Target, an aminoglycoside phosphotransferase domain-containing protein from Streptomyces: MEAATRSDTDAPAAAIMATHGPLLAEEPRVLTHYDFWSGNVLWQDDQLTGIVDWSGASLAPRGFDVSWCRLDLVLLHGPFAAEAFLSAYEEASGMPVPSMALWDLFALTNSHRSVETWLPNYHDLGRTDLTTAELRRRHTAWTDDCLASYRERT

Starting nanobody, numbered sequentially along its chain: QVKLQESGGGLVQPGGSLRLSCASSVPVSSLNNAGWYRQAPGKQRELVAGIFSDGYTVYADSVKGRFTISRDDAKNTVFLQMNSLTTEDTAVYYCNALLIESGDLLSYWGQGTQVTVSS

Modelled complex:
Amino acid sequence: MEAATRSDTDAPAAAIMATHGPLLAEEPRVLTHYDFWSGNVLWQDDQLTGIVDWSGASLAPRGFDVSWCRLDLVLLHGPFAAEAFLSAYEEASGMPVPSMALWDLFALTNSHRSVETWLPNYHDLGRTDLTTAELRRRHTAWTDDCLASYRERT
Amino acid sequence: QVKLQESGGGLVQPGGSLRLSCASSVPVSSLNNAGWYRQAPGKQRELVAGIFSDGYTVYADSVKGRFTISRDDAKNTVFLQMNSLTTEDTAVYYCNALLIESGDLLSYWGQGTQVTVSS
């Protein structure tokens, strides 16, 4: 087996996930989409008309979907969009998302090696200005932000 | 249901070596990550080493350079090679596997194997 490498930023996130990942698996289950991102949301005239591609739907902890959606928003629009999404989600659900900082690191560690491959999906959404280098830069920056947030809460 | 069975623990003198094995009932190549954790009496369980699906490995600072985690996909087994053991390594060692299955995050623990480092 060939050893993989990870960046100086991603390596601490992987260590945190190795340490605490089992605890995330113990959280209460809710219906999750599993692939909840901008490309699976349909709009007409600024009105939500559908959420599609439920083929991976399951019962899982809510942080699973929330962190995946936040990562997508960061890559597409920047961190402010991820913050706005979380605020709206928690207001609508009536409760904070448990372990949000850990879930964001989970999404980051599970996307680290693949994020460049998502570029065609973002080009299909009209973001033809994005490049693989910019996706990597945004992913790395979000990892730094999420590590800082995790460390402040611990 | 995934089953994990640890083996290879025992009594060893300081400076000695042991190799722990964690046999899995499912392909280890399908796991999101696997790891070895240890718990000494009166202490919290702590990470010793982890290995991710892409082969990336992580280690606790206390074991870096002395312990090596690896996996053998053909044997469906995760290993922990422990060298230069000290009495501070005495603990029950547990294997954990984390996988994403049918959209859910699932965690499985083995029963543990005792490692005792004593003169």

The site was largely helical. The nanobody's CDR2 lay against target Arg6 and an alanine-rich stretch from Ala11 to Ala18, while CDR3 reached Arg29, Tyr34 and the hydrophobic residues around Trp103. All structures and binding effects described here were predicted by computation, and none was measured. Each step was compared with the parent, the best design up to that point.

The first step, I51K+S102T, ranked lower than the starting design. In CDR2, Lys51 formed a new salt bridge with target Glu2. In CDR3, Ser102 had made a backbone hydrogen bond to target Ser58, whereas Thr102 only grazed that area. The branched threonine may have disturbed the loop, although neither change was tested alone.

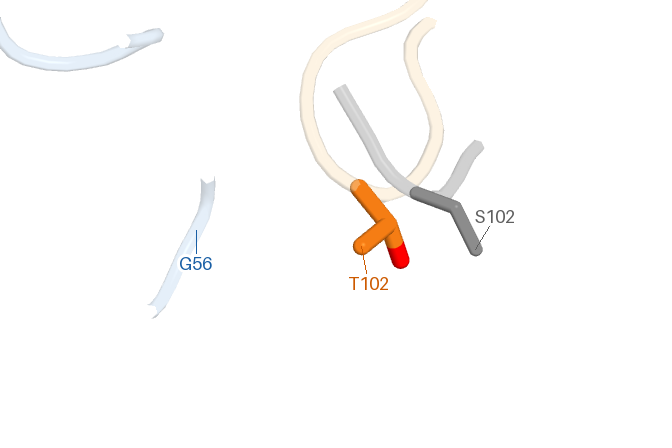
S102T beside target Gly56, with the old side chain in gray, the new one in orange and the target in blue. These views use one predicted model apiece and draw its polar contacts as dashes; the discussion ignores those that don't recur across predictions.

With L105D, computed binding went up, and this design became the parent. Binder Leu105 had rested on target Leu24, Ala25, Trp103 and Phe106, with a backbone hydrogen bond to Arg29. Asp105 gave up the hydrophobic contacts and took over the Arg29 salt bridge from binder Asp104. Binder Leu106 now lay against target Ala25, Phe64 and Trp103, so CDR3 apparently shifted to pair the charge while keeping that patch covered.

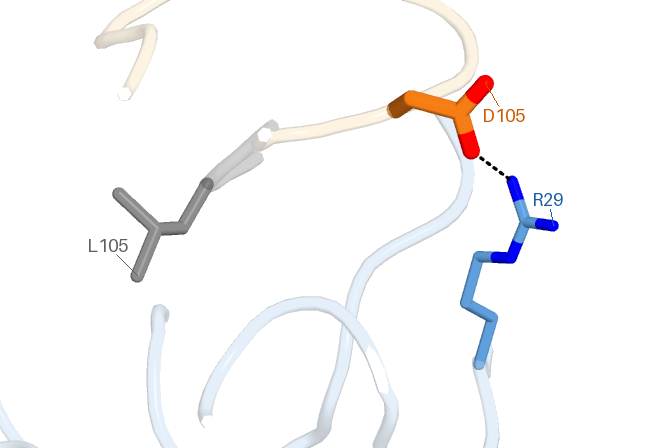
L105D with target Arg29, the old binder overlaid on the new pose.

Y56H ranked far lower. Tyr56 of CDR2 had spread across target Ala4, Thr5, Arg6, Ala11 and Ala14, and with histidine the complex could not be modelled reliably. The smaller, more polar ring was probably a poor cover for these alanines.

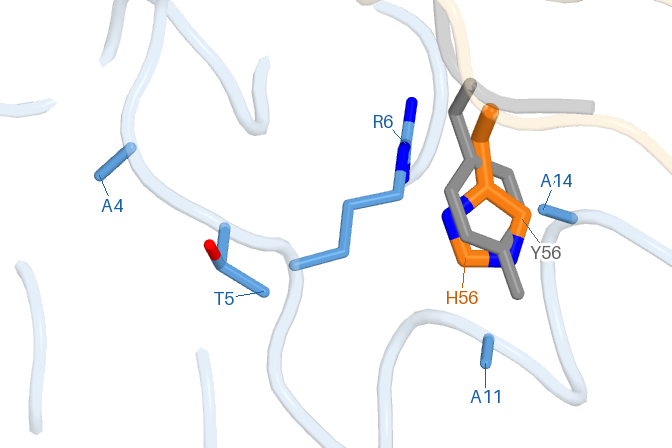
Y56H with target Ala4, Thr5, Arg6, Ala11 and Ala14.

D54N+Y56W also sent computed binding sharply down and left the binder's placement uncertain. Asparagine removed the charge with which binder Asp54 had paired with target Arg6, and tryptophan added bulk where Tyr56 had fitted. Either could have been responsible.

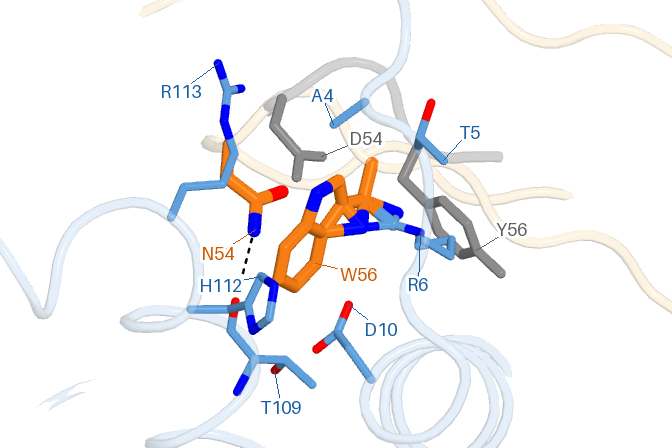
D54N+Y56W near target Thr5, Arg6 and Arg113.

L106V+S107P ranked well below the parent. Pro107 sat more closely against target Pro22 and Ala25 than serine had, but Val106 lost the leucine's hold on Ala25, Phe64 and Trp103. Valine may have been too short, or proline may have constrained CDR3 unfavorably.

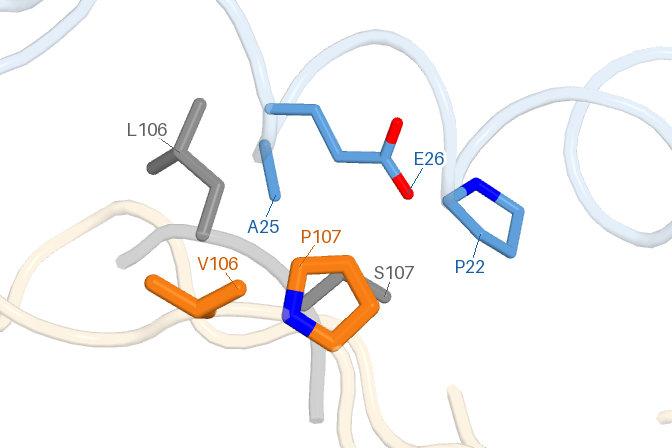
L106V+S107P near target Pro22, Ala25 and Glu26, the old binder overlaid on the new pose.

Computed binding fell steeply with V58Y+L98Q, and no dependable complex emerged. Val58 of CDR2 had touched target Ala14 and Ala15, and Leu98 of CDR3 had met Met17, Gly21 and Phe106. These nonpolar contacts plausibly had little room for a tyrosine and little to offer a glutamine amide.

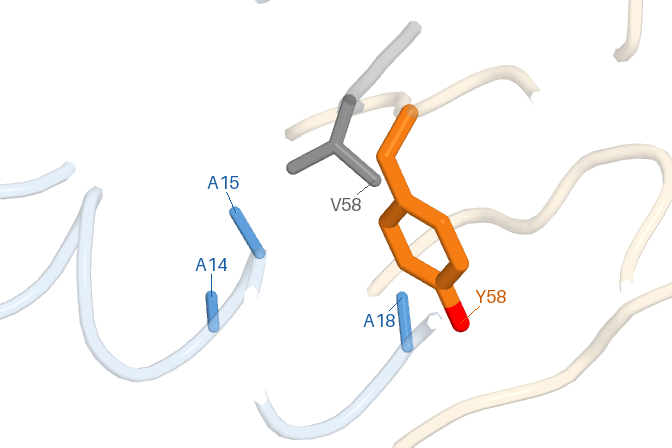
V58Y with target Ala14, Ala15 and Ala18.

I100F ranked lower. Binder Ile100 had leaned on target Asn110, whereas the phenylalanine reached Phe64, Trp103 and Phe106. Meanwhile, binder Leu106 lost Trp103 and moved toward Ala60 and Pro61, and Leu98 lost Met17 and Phe106. The ring seemed to compete with its neighbors for the same surface.

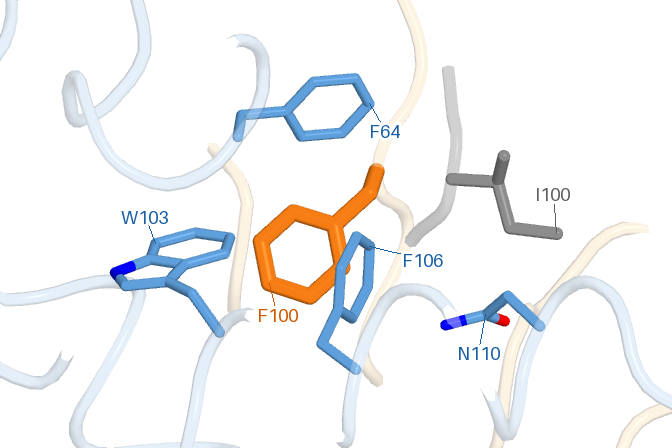
I100F with target Phe64, Trp103, Phe106 and Asn110.

L106R drove computed binding far down, with no trustworthy placement of the binder. It put a charge where leucine had covered target Ala25, Phe64 and Trp103. As a single change, it supported a need for a nonpolar side chain there.

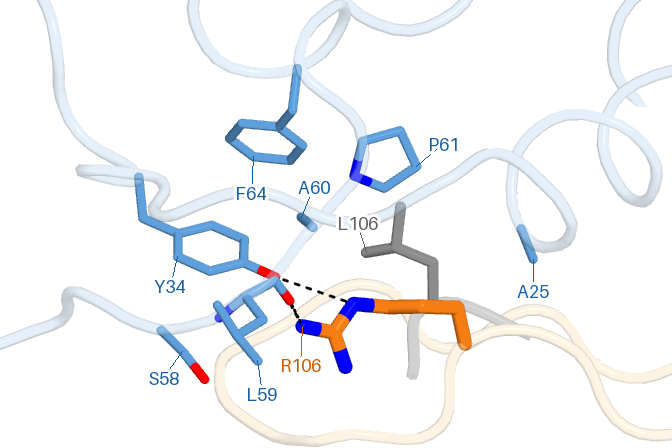
L106R near target Ala25, Tyr34, Pro61 and Phe64.

L99F+L106F ranked higher and was carried forward. Binder Phe106 kept the leucine's contacts and added target Pro61 and the target's own Phe106, while binder Ile100 gained target Phe64 and Phe106. Leu99 had been marginal to the interface, and Phe99 made no lasting contact. Fuller coverage of the aromatic patch was a plausible explanation, but an indirect contribution from Phe99 could not be excluded.

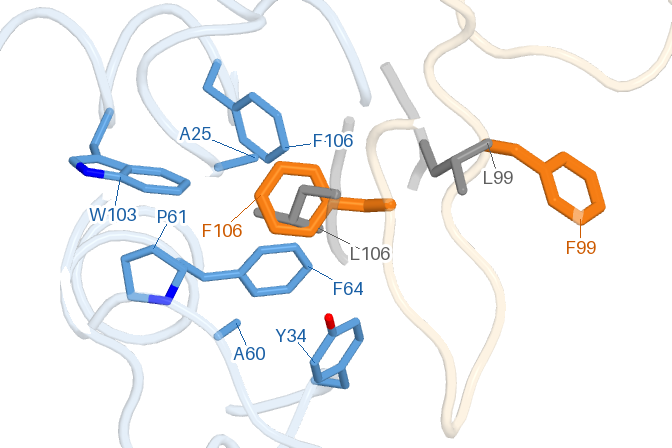
L99F+L106F near target Pro61, Phe64, Trp103 and Phe106.

F52L+Y56I+E101S ranked much lower, and the binding geometry became uncertain. Glu101 of CDR3 had only brushed target Tyr34, but the CDR2 rings at 52 and 56 had together covered Arg6, Ala11, Ala14 and Ala18. Replacing both flat rings with smaller branched chains was the likelier cause.

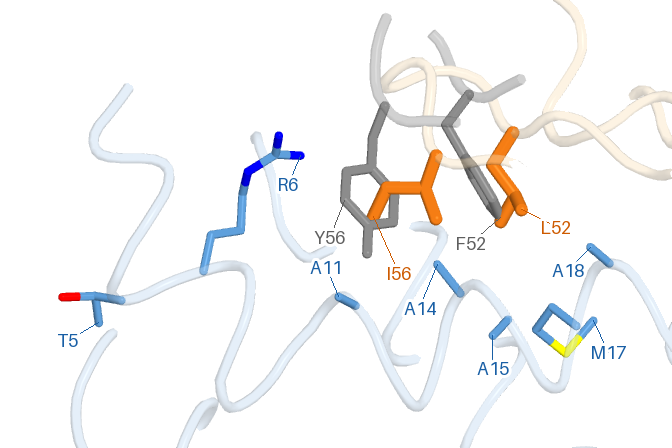
F52L+Y56I near target Arg6, Ala11, Ala14 and Ala18.

Y56F+D104R+F106L left computed binding essentially unchanged, and the parent was retained. Binder Phe56 still covered target Arg6, Ala11 and Ala14, suggesting that the ring mattered more than the hydroxyl. Arg104 lost the backbone hydrogen bond that Asp104 had made to target Tyr34, while Leu106 still occupied the hydrophobic patch. Binder Asn32 gained a hydrogen bond to target Thr109, so gains and losses may have cancelled.

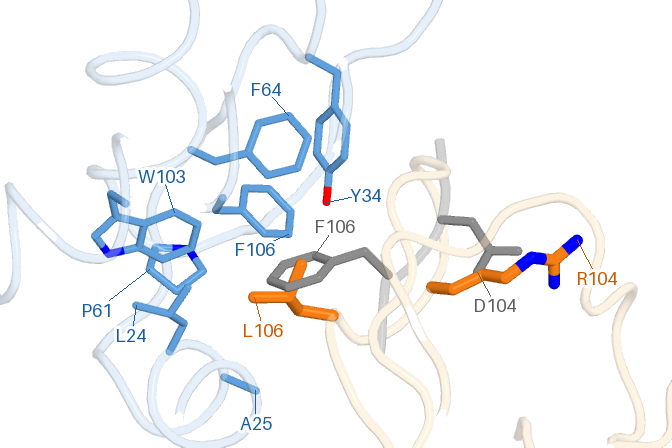
D104R+F106L near target Tyr34, Phe64, Trp103 and Phe106.

I100W+D105N lowered computed binding greatly. The neutral Asn105 could not keep the salt bridge to target Arg29. Trp100 traded target Asn110 for Tyr34, and binder Phe106 lost contact with target Phe106. This echoed the crowding inferred for I100F, although the lost charge could equally have explained the drop.

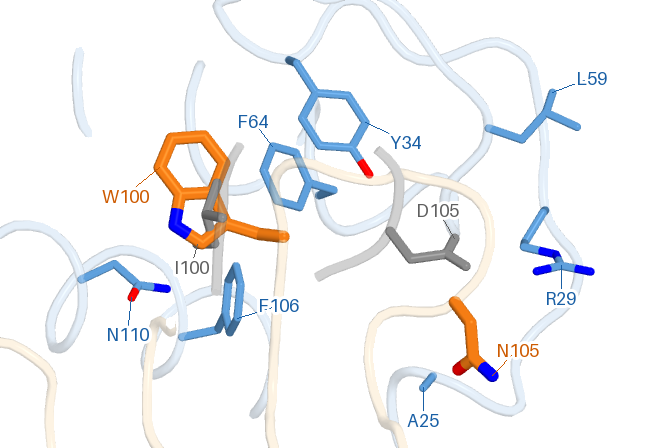
I100W+D105N near target Arg29, Tyr34, Phe64, Phe106 and Asn110.

Computed binding went up with N33L+F52Y+D104G, which became the new parent. In CDR1, Asn33 had made no persistent contact, whereas Leu33 settled against target Met17 and Ala18. Tyr52 lost Ala18 but stayed on Arg6 and Ala14, and added a hydrogen bond to the Ala14 backbone. Gly104 preserved the backbone hydrogen bond to target Tyr34, which required no side chain. The new hydrophobic contact and hydrogen bond may both have helped, but their effects were not separated.

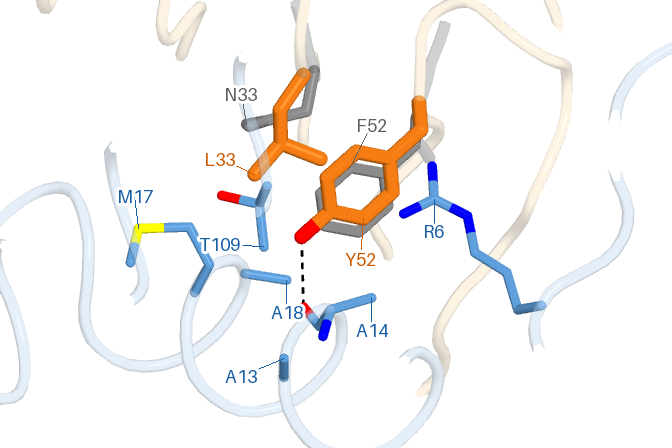
N33L+F52Y near target Arg6, Ala14, Met17 and Ala18.

Y52I+G104F ranked far below that parent. Binder Ile52 still touched target Ala14, but lost the hydrogen bond and the contact with Arg6. Phe104 only skimmed target Tyr34 and Ser58, without the backbone bond made by glycine. Each change thus removed a polar interaction that may have steadied its loop.

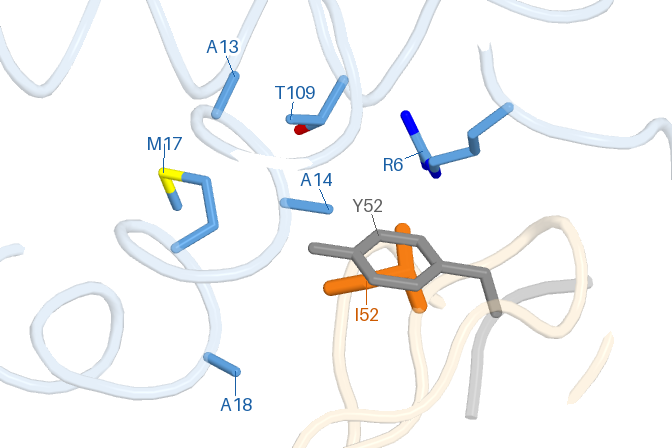
Y52I near target Arg6, Ala14, Met17 and Ala18.

Y56Q+V58M+S107I produced a large fall in computed binding. Binder Gln56 kept only target Arg6, leaving Ala11 and Ala14, and Met58 also lost Ala14. Ile107 made closer contact with target Pro22 and Ala25, which apparently did not compensate for uncovering the alanines.

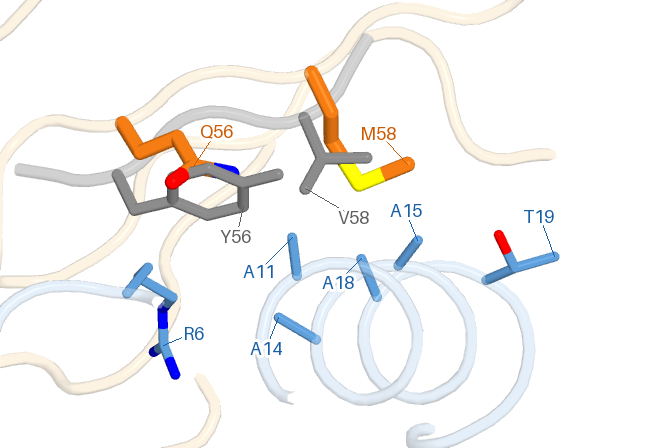
Y56Q+V58M near target Arg6, Ala11, Ala14, Ala15 and Ala18.

The best design carried N33L+F52Y+L99F+D104G+L105D+L106F. It ranked far higher than the start, and its interface was modelled with confidence.

Final sequence: QVKLQESGGGLVQPGGSLRLSCASSVPVSSLNLAGWYRQAPGKQRELVAGIYSDGYTVYADSVKGRFTISRDDAKNTVFLQMNSLTTEDTAVYYCNALFIESGGDFSYWGQGTQVTVSS

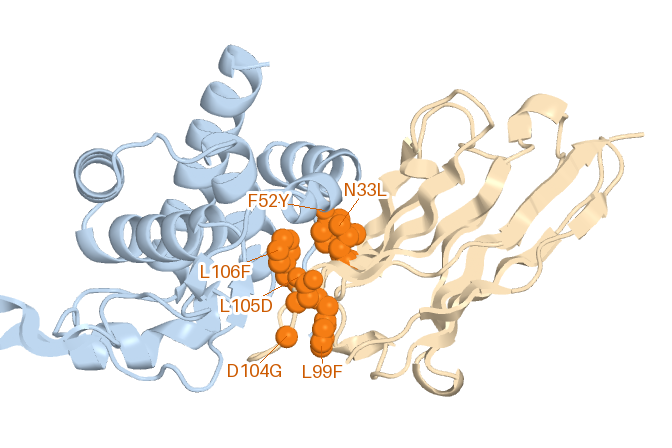
The final complex, with the target in pale blue, the binder in pale orange and the side chains that differ from the start as orange spheres.

Overall, the predictions favored two well-covered nonpolar surfaces with salt bridges beside them. Over target Arg6 and the alanine-rich helix, they favored aromatic rings at binder positions 52 and 56, with tyrosine at 52 for its hydrogen bond and tyrosine or phenylalanine at 56. Leu33, Val58 and Leu98 supplied compact hydrophobic contacts nearby, and framework Tyr37 bonded to the target Ala18 backbone. At the patch around target Phe64 and Trp103, the preference was phenylalanine or leucine at binder 106, with isoleucine at 100. Binder Asp54 and Asp105 matched target Arg6 and Arg29, while glycine sufficed at 104.

Single changes argued against histidine at binder 56, phenylalanine at 100 and arginine at 106. Combined changes argued, less decisively, against removing the ring at 52 or 56, enlarging 58, making 98 polar, shortening 106 to valine or neutralizing either aspartate.